# Side-chain swaps in a minibinder against a ferritin-like protein

The target was a ferritin-like diiron domain-containing protein from Synechococcus.

Target sequence: MTTTPNTEALAVASRPAQRRRPVPRALAADVLSHLQLHLQMELQASYDYFRLAVWFAERDLKGFAAFARQEALSEHQHACLVADHLIDRSQPVELATLQPNTDTWDSVEAATKFVFDNEVAVTASAQQIYSMAERAGDYITSVFLDGILQQQTDSEAQAAYMMSRVRLAGEDAAALLLIDQELSRGEDDRPRLAKDGDS

Starting minibinder: MKDKEKKKKKLFAELMDRLHDRIQETVEKVHEELFEAFEESDNSPEEYKETKKKFSKKRDKQIDEVFKEAFKEKKEIKKEN

In silico complex, binder last:
């Protein structure tokens, strides 16, 4: 076995990255630890929404399933953004075990409330880290979190709208199927009430 | 009969719009209050969890009240024949 090419490859892989610009200032310890926790939260939410999409599909609610799948992708994208921020700041990306959601929801209302609660929790986590970053004078992290918080405004509004429609419909199967059909066509993704040509 | 159905459909749409606005206002207000709580103190992990739990309960209670009013309005729309 020749070790020379492998030794050189290992040495190159072990070298610190060479940078053309200044090394970023280190994250404050509490900011770093909470960004790691937030990354975990985003990944767990994405996994939970994948399970929720399966739950809806098993019940022939294909529009709701598509909605949940889209939310799973959105949370995964947030996880990617957090990981990228950590990498750009020369910090480790820590990954922990994800827990499969084995619970069942008792109703479509419970399922949509679950999404709403998760979205609000993600917002609260981002707000906490934003406050920590501001105290630390870490404006780069604050700007990064503004992007996340801006997306959370839309995600929360969509979740709240869905929860509200479902809860107001109650046990009206026809109303639930109408909502499902609208979601299948992408028509219920935060619609406005019609005004002369608006919808 | 058709005019009644069209009017009823419009009233439901207006109800849904107001409900959505009230829910959004509730969520935004609770988030602002929670953020102020984060700014005012450095909470221990236990205090942080209790604060989030307190505001989550407050949010749920306020949302329940908004729905109580919405269900009353829904019932009135359904009985307008």
């Amino acid at each position: 076995m020749t070790t020379t090419p492998n030794t050189e490859a290992l040495a190159v892989a072990s070298r610190p990255a060479q940078r053309r610009r200044p090394v970023p200032r280190a994250l404050a310890a509490d900011v770093l630890s909470h960004l790691q926790l937030h990354l975990q939260m985003e990944l767990q939410a994405s996994y939970d929404y994948f399970r929720l999409a399966v739950w809806f599909a098993e019940r022939d609610l294909k529009g709701f399933a598509a909605f949940a799948r889209q939310e799973a992708l959105s949370e995964h994208q947030h996880a990617c953004l957090v990981a990228d921020h950590l990498i750009d700041r020369s910090q480790p990306v820590e990954l922990a075990t994800l827990q499969p959601n084995t619970d069942t929801w008792d109703s479509v209302e419970a399922a949509t409330k679950f999404v709403f609660d998760n979205e609000v929790a993600v917002t609260a986590s981002a707000q906490q880290i934003y406050s920590m970053a501001e105290r630390a004078g870490d404006y780069i992290t604050s700007v990064f979190l503004d992007g996340i918080l801006q997306q959370q405004t839309d995600s929360e509004a969509q979740a709240a709208y869905m929860m509200s429609r479902v809860r107001l419909a109650g046990e009206d199967a026809a109303a639930l199927l109408l909502i499902d059909q609208e979601l299948s066509r992408g028509e219920d993704d935060r619609p406005r009430l019609a005004k002369d040509g608006d919808s | 009969m058709k005019d009644k159905e069209k009017k009823k459909k419009k009233l439901f749409a207006e109800l849904m719009d107001r409900l959505h606005d009230r829910i959004q206002e509730t969520v935004e207000k609770v988030h602002e209050e929670l953020f102020e709580a984060f700014e005012e103190s450095d909470n221990s992990p236990e205090e942080y969890k209790e604060t989030k739990k307190k505001f989550s309960k407050k949010r749920d209670k306020q949302i329940d009240e908004v729905f109580k009013e919405a269900f009353k309005e829904k019932k009135e729309i359904k009985k307008e024949n």

All structures and outcomes here were predicted by computation, and none was tested experimentally.

## Trial 1: Gln24Met

The binder's Gln24, in its first helix, rested against the target's Ala157. The predicted outcome of swapping it for methionine was an improvement in binding.

Met24 kept that contact and also reached the target's Glu156. Its flexible, nonpolar side chain probably covered the alanine and the glutamate's carbon stem better than a polar amide could. This design became the template, the best so far and the basis for further swaps.

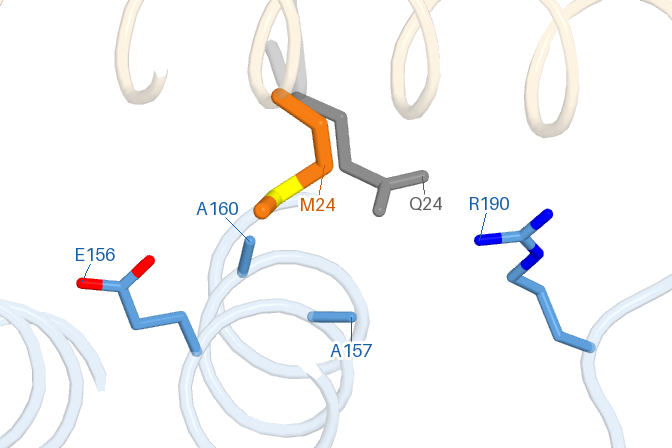
Gln24Met near the target's Glu156 and Ala157, with the old side chain gray, the new one orange and target residues blue. The close-ups each come from a single predicted structure, whose polar contacts are dashed; only those that persist from model to model count as bonds in the text.

## Trial 2: Leu15Met and Phe38Tyr

In the first helix, Leu15 touched the target's Leu168, while Phe38 touched its Gln128 and made a backbone hydrogen bond with its Arg135. These swaps amounted to a neutral edit for predicted binding.

Met15 only grazed Leu168, and Tyr38 kept Gln128 but lost the hydrogen bond. The binder's Met16 and Leu19 moved against Leu168, perhaps compensating. The template stayed.

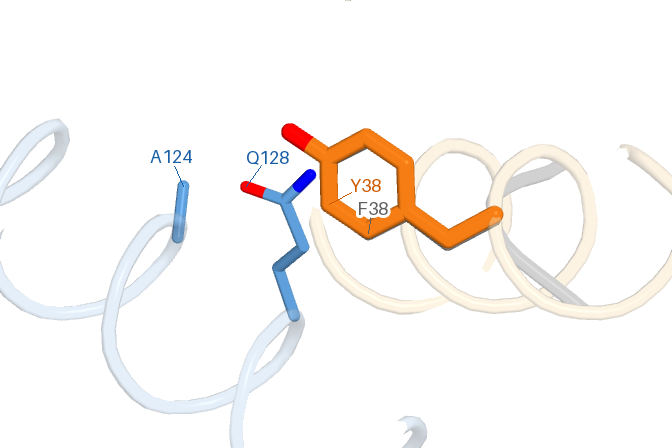
Phe38Tyr beside the target's Ala124 and Gln128.

## Trial 3: Lys52Leu

Lys52, in the binder's second helix, merely brushed the target's Met41 and Ala121. Relative to the template, leucine kept predicted affinity at baseline.

Leu52 came only faintly into contact with the target's Ala124, probably burying too little surface to matter. The swap was dropped.

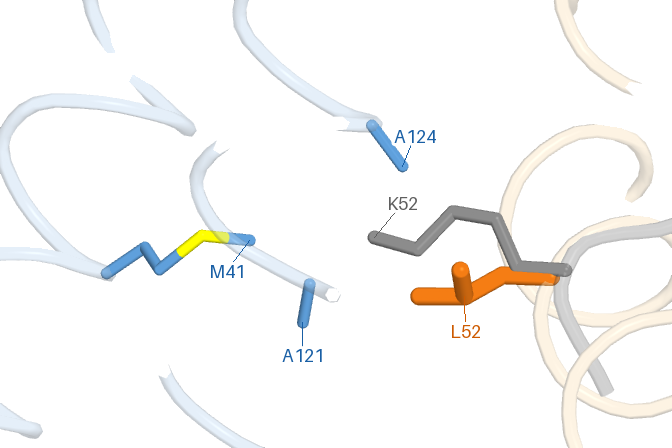
Lys52Leu near the target's Met41, Ala121 and Ala124.

## Trial 4: Pro45Val

Pro45, early in the second helix, had no consistent partner on the target. The sequence containing valine was predicted to bind with unchanged tightness.

Val45 skimmed the target's His34, and the binder's Asn43 gained a hydrogen bond to the target's Asp30. Such peripheral contacts, probably exposed to water, seemed worth little. Proline was retained.

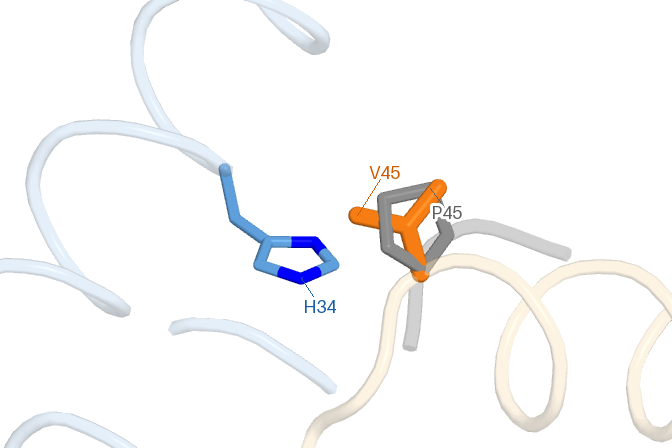
Pro45Val near the target's His34.

## Trial 5: Lys10Phe and Met24Gln

In the first helix, Lys10 made no lasting target contact, whereas Met24 lay against the target's Glu156 and Ala157. This variant gave a loss in predicted affinity.

Phe10 found no partner either, and Gln24 retained only a faint touch on Ala157. Since trial 1 had isolated the benefit of methionine, reversing it was the likely cause, although a cost from Phe10 could not be excluded. The template kept Met24.

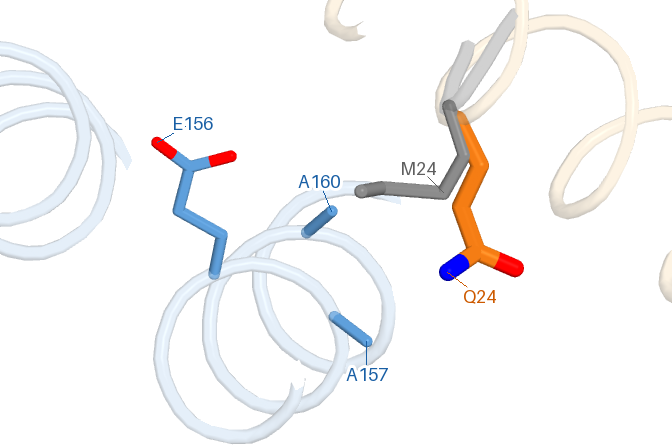
Met24Gln beside the target's Glu156, Ala157 and Ala160.

## Trial 6: Leu19Asn and Asp64Trp

Leu19, in the first helix, sat against the target's Ser164. Asp64, in the second, formed a salt bridge with the target's Arg167. The predicted outcome of swapping both was a steep decline in binding.

The binder settled in a different pose, with Asn19 out of contact and Trp64 grazing the target's Ser131 and Arg135. Losing nonpolar packing, losing a charge pair or adding a bulky ring could each have upset the original fit. Both swaps were discarded.

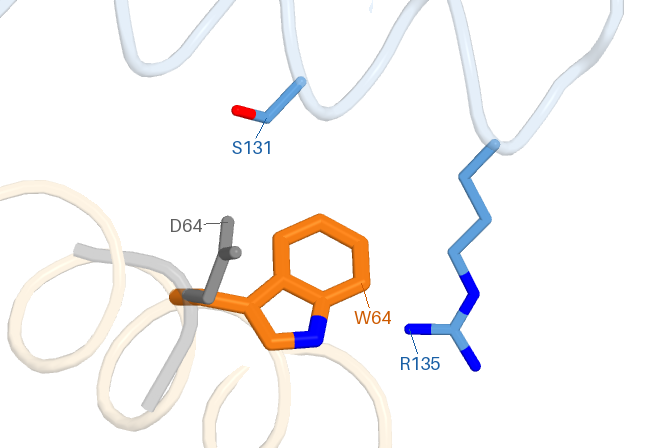
Asp64Trp with the target's Ser131 and Arg135, the two binders superimposed.

## Trial 7: His31Ser and Ile63Gly

His31, in the first helix, touched the target's Val120, Thr123 and Gln127 and hydrogen-bonded to its Glu156. Ile63, in the second, leaned on the target's Phe116. Together, the swaps were a major downgrade to predicted binding.

The pose changed: Ser31 now touched the target's Phe116 and hydrogen-bonded to its Asp117, while Gly63 had no partner. Shrinking both side chains probably hollowed out the interface, and glycine may also have weakened the helix. Neither was kept.

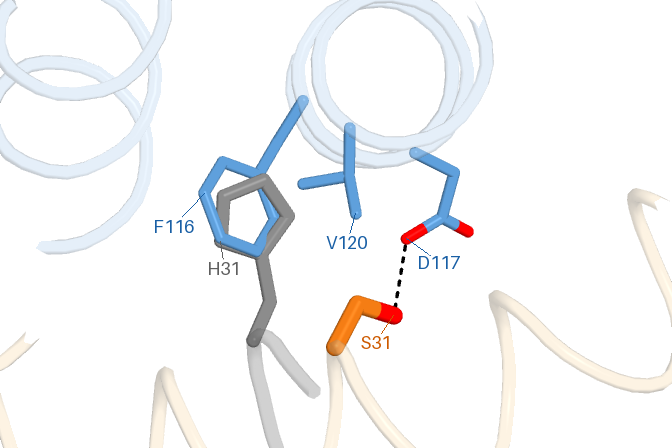
His31Ser with the target's Phe116, Asp117 and Val120, the two binders superimposed.

## Trial 8: Ile63Phe and Lys74Tyr

Along the second helix, Ile63 met the target's Phe116, while Lys74 lay against the target's Leu168 and hydrogen-bonded to its backbone. Against the template, these swaps lowered predicted affinity.

Phe63 kept Phe116 and added the target's Met163. Tyr74 still touched Leu168 but lost the hydrogen bond, and the binder's Leu15, His20 and Arg59 also gave up contacts. The missing bond or crowding by the rings may have been responsible. The template was unchanged.

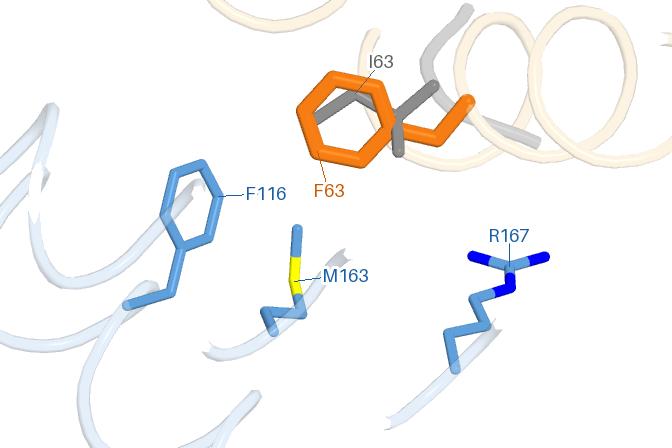
Ile63Phe among the target's Phe116, Met163 and Arg167.

## Trial 9: Arg59Met and Phe67Leu

Arg59, in the second helix, lay across the target's Phe116 and Val120 and formed a salt bridge with its Asp117, despite the like charge of its Lys113 nearby. The binder's Phe67 covered the target's Ser164 and Arg167. The sequence containing both swaps was predicted to bind more loosely.

Met59 kept only Phe116, while Leu67 retained both partners. Losing the salt bridge plausibly outweighed any relief from repulsion, though the smaller Leu67 may have contributed. Both were rejected.

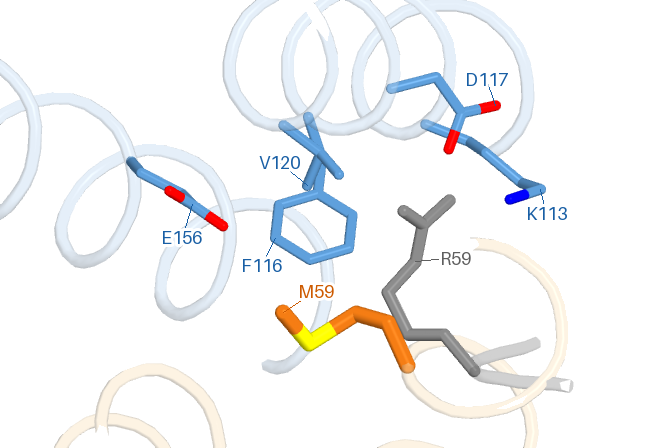
Arg59Met near the target's Lys113, Phe116, Asp117 and Val120.

## Trial 10: His31Arg and Phe35Leu

The binder's His31 hydrogen-bonded to the target's Glu156 and touched its Val120, Thr123 and Gln127. One helical turn away, Phe35 rested on the target's Gln127 and Ser131. This variant gave a gain in predicted affinity.

Arg31 formed a salt bridge with Glu156 and lay along the target's Thr123 and Ala124, while Leu35 fitted against its Gln127 and Gln128. The binder's Ile23, Val27 and Glu39 also gained contacts with the target's Phe116, Val120 and Arg135, respectively. The charge pair and a less bulky neighbor may have seated the helix better, but neither swap was tested alone. Both entered the template.

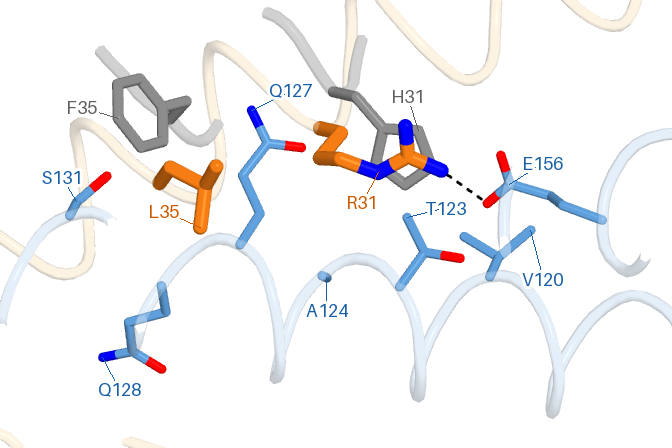
His31Arg and Phe35Leu near the target's Thr123, Ala124, Gln127, Gln128 and Glu156.

## Trial 11: Asn43Lys

Asn43, in the loop between the binder's helices, had no regular contact with the target. The predicted outcome of swapping in lysine was no change in binding.

Lys43 was likewise unengaged, so its charge presumably had nothing to pair with. The template kept asparagine.

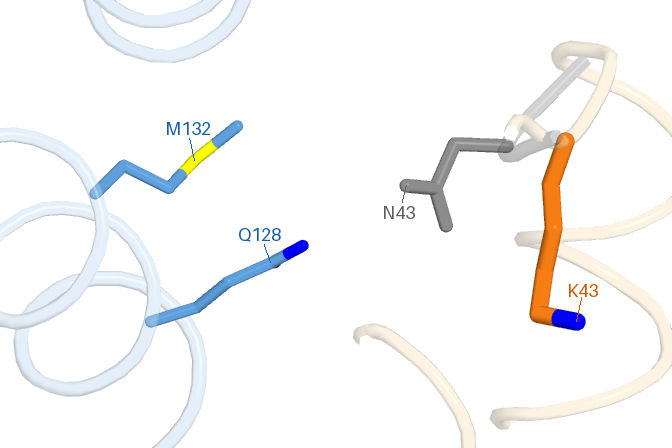
Asn43Lys with the target's Gln128 and Met132.

## Trial 12: Met16Leu and Glu39Asp

In the first helix, Met16 touched the target's Tyr161, Ser164 and Arg165, and Glu39 lay against its Arg135 in a salt bridge. These swaps were neutral for predicted binding.

Leu16 lost Ser164 but held the other partners, and the shorter Asp39 kept the salt bridge without the packing. Preserving nonpolar character and negative charge apparently sufficed. Neither swap was adopted.

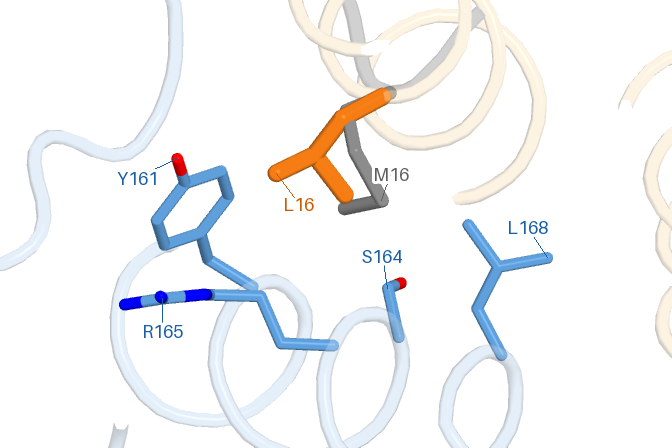
Met16Leu beside the target's Tyr161, Ser164 and Arg165.

## Trial 13: Arg31Lys and Asp64His

The binder's Arg31 and Asp64 formed salt bridges with the target's Glu156 and Arg167, respectively, and Arg31 also touched its Thr123 and Ala124. Relative to the template, the swaps sharply lowered predicted affinity.

The binder could not be placed reliably, so new contacts could not explain the result. Lysine kept the charge but lacked arginine's reach and broad hydrogen-bonding group, while histidine removed the negative charge facing Arg167. Either could have mattered, and both were discarded.

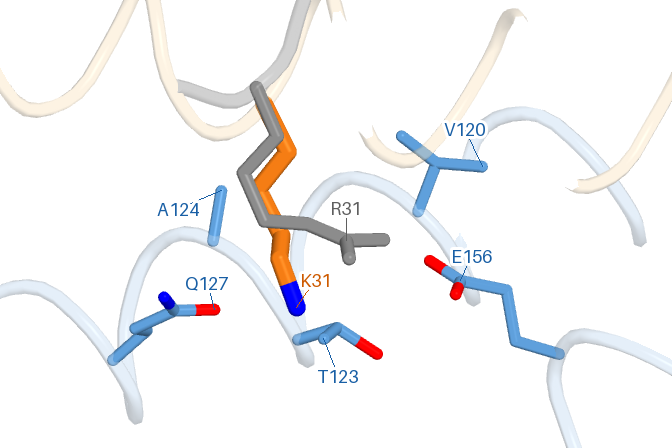
Arg31Lys overlaid on the template's complex, near the target's Thr123, Ala124 and Glu156.

## Trial 14: Lys49Leu

Lys49, in the second helix, made no persistent contact with the target. The sequence containing leucine was predicted to bind about as tightly as before.

Leu49 also stayed clear, although the binder's Tyr48 picked up the target's His34. With no surface to bury against, the nonpolar side chain probably offered nothing. The template stood.

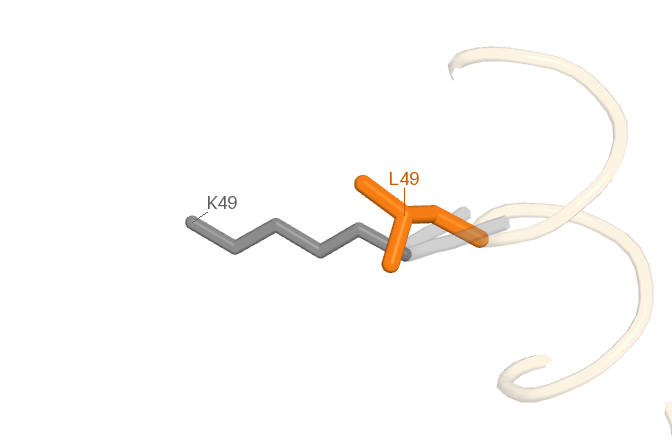
Lys49Leu, with no target residue close enough to draw.

## Trial 15: Lys52Phe and Ile63Val

In the second helix, Lys52 just brushed the target's Met41, and Ile63 rested on its Phe116. This variant came out at parity in predicted affinity.

Phe52 reached the target's Ala124 and Ser125. Val63 left Phe116 and only skimmed the target's Met163 and Arg167, and the binder's Tyr48 lost a hydrogen bond to the target's Gln128. Gains and losses may have cancelled, or each may have been small. Neither swap was carried forward.

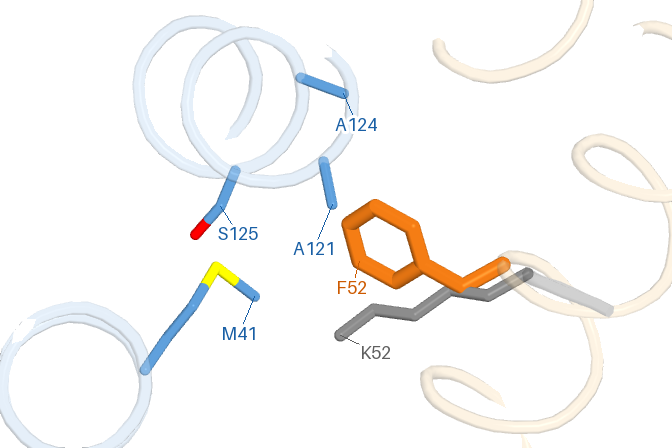
Lys52Phe near the target's Met41, Ala124 and Ser125.

## Trial 16: Met16Leu and Lys49Leu

The binder's Met16 lay against the target's Tyr161, Ser164 and Arg165, while its Lys49 stood apart from the interface. The predicted outcome of combining these swaps was no change in binding.

Leu16 again kept Tyr161 and Arg165, and Leu49 again found no partner. As in trials 12 and 14, both positions seemed to tolerate leucine without profiting from it. The template remained.

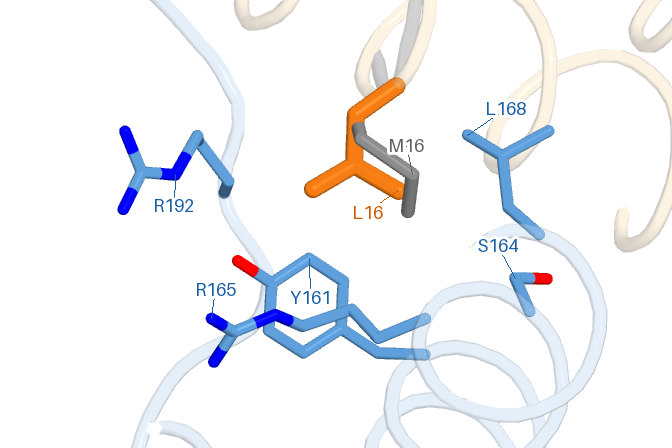
Met16Leu near the target's Tyr161, Ser164, Arg165 and Leu168.

## What this target wanted from a binder

The best design came from trial 10 and carried Gln24Met, His31Arg and Phe35Leu. It was predicted to bind far better than the starting design, with a confidently modelled interface.

Final sequence: MKDKEKKKKKLFAELMDRLHDRIMETVEKVREELLEAFEESDNSPEEYKETKKKFSKKRDKQIDEVFKEAFKEKKEIKKEN

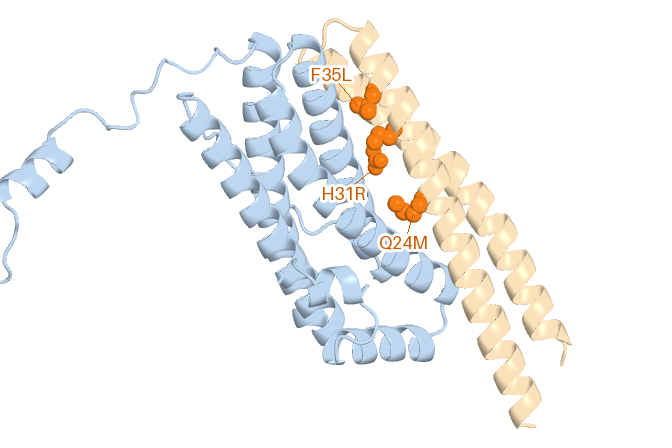
The whole final complex, with the target pale blue, the binder pale orange and the side chains that differ from the start as orange spheres.

The predictions favored nonpolar side chains along the target's helices. The clearest case was the binder's Met24 against the target's Glu156 and Ala157. The binder's Ile23, Val27 and Ile63 gathered around the target's Phe116, while its Leu15, Met16, Leu19, Phe67 and Phe71 covered the stretch from the target's Tyr161 to Leu168.

They also favored complementary charges. The binder's Arg31, accompanied by Leu35, paired with the target's Glu156, and its Arg59 paired with the target's Asp117. Acidic side chains at binder positions 39, 60 and 64 met the target's Arg135, Lys113 and Arg167, and the binder's Lys74 hydrogen-bonded to the target's backbone. The evidence for these roles came from modelled contacts and paired swaps, so individual contributions remained uncertain.

The predictions argued against giving up the salt bridges at binder positions 59 and 64, shrinking positions 31 and 63 together, or placing rings at both 63 and 74. Swaps at the peripheral positions 43, 45, 49 and 52 brought no predicted gain. What the predictions favored was a close nonpolar fit, with long or suitably charged side chains reaching their partners on the target.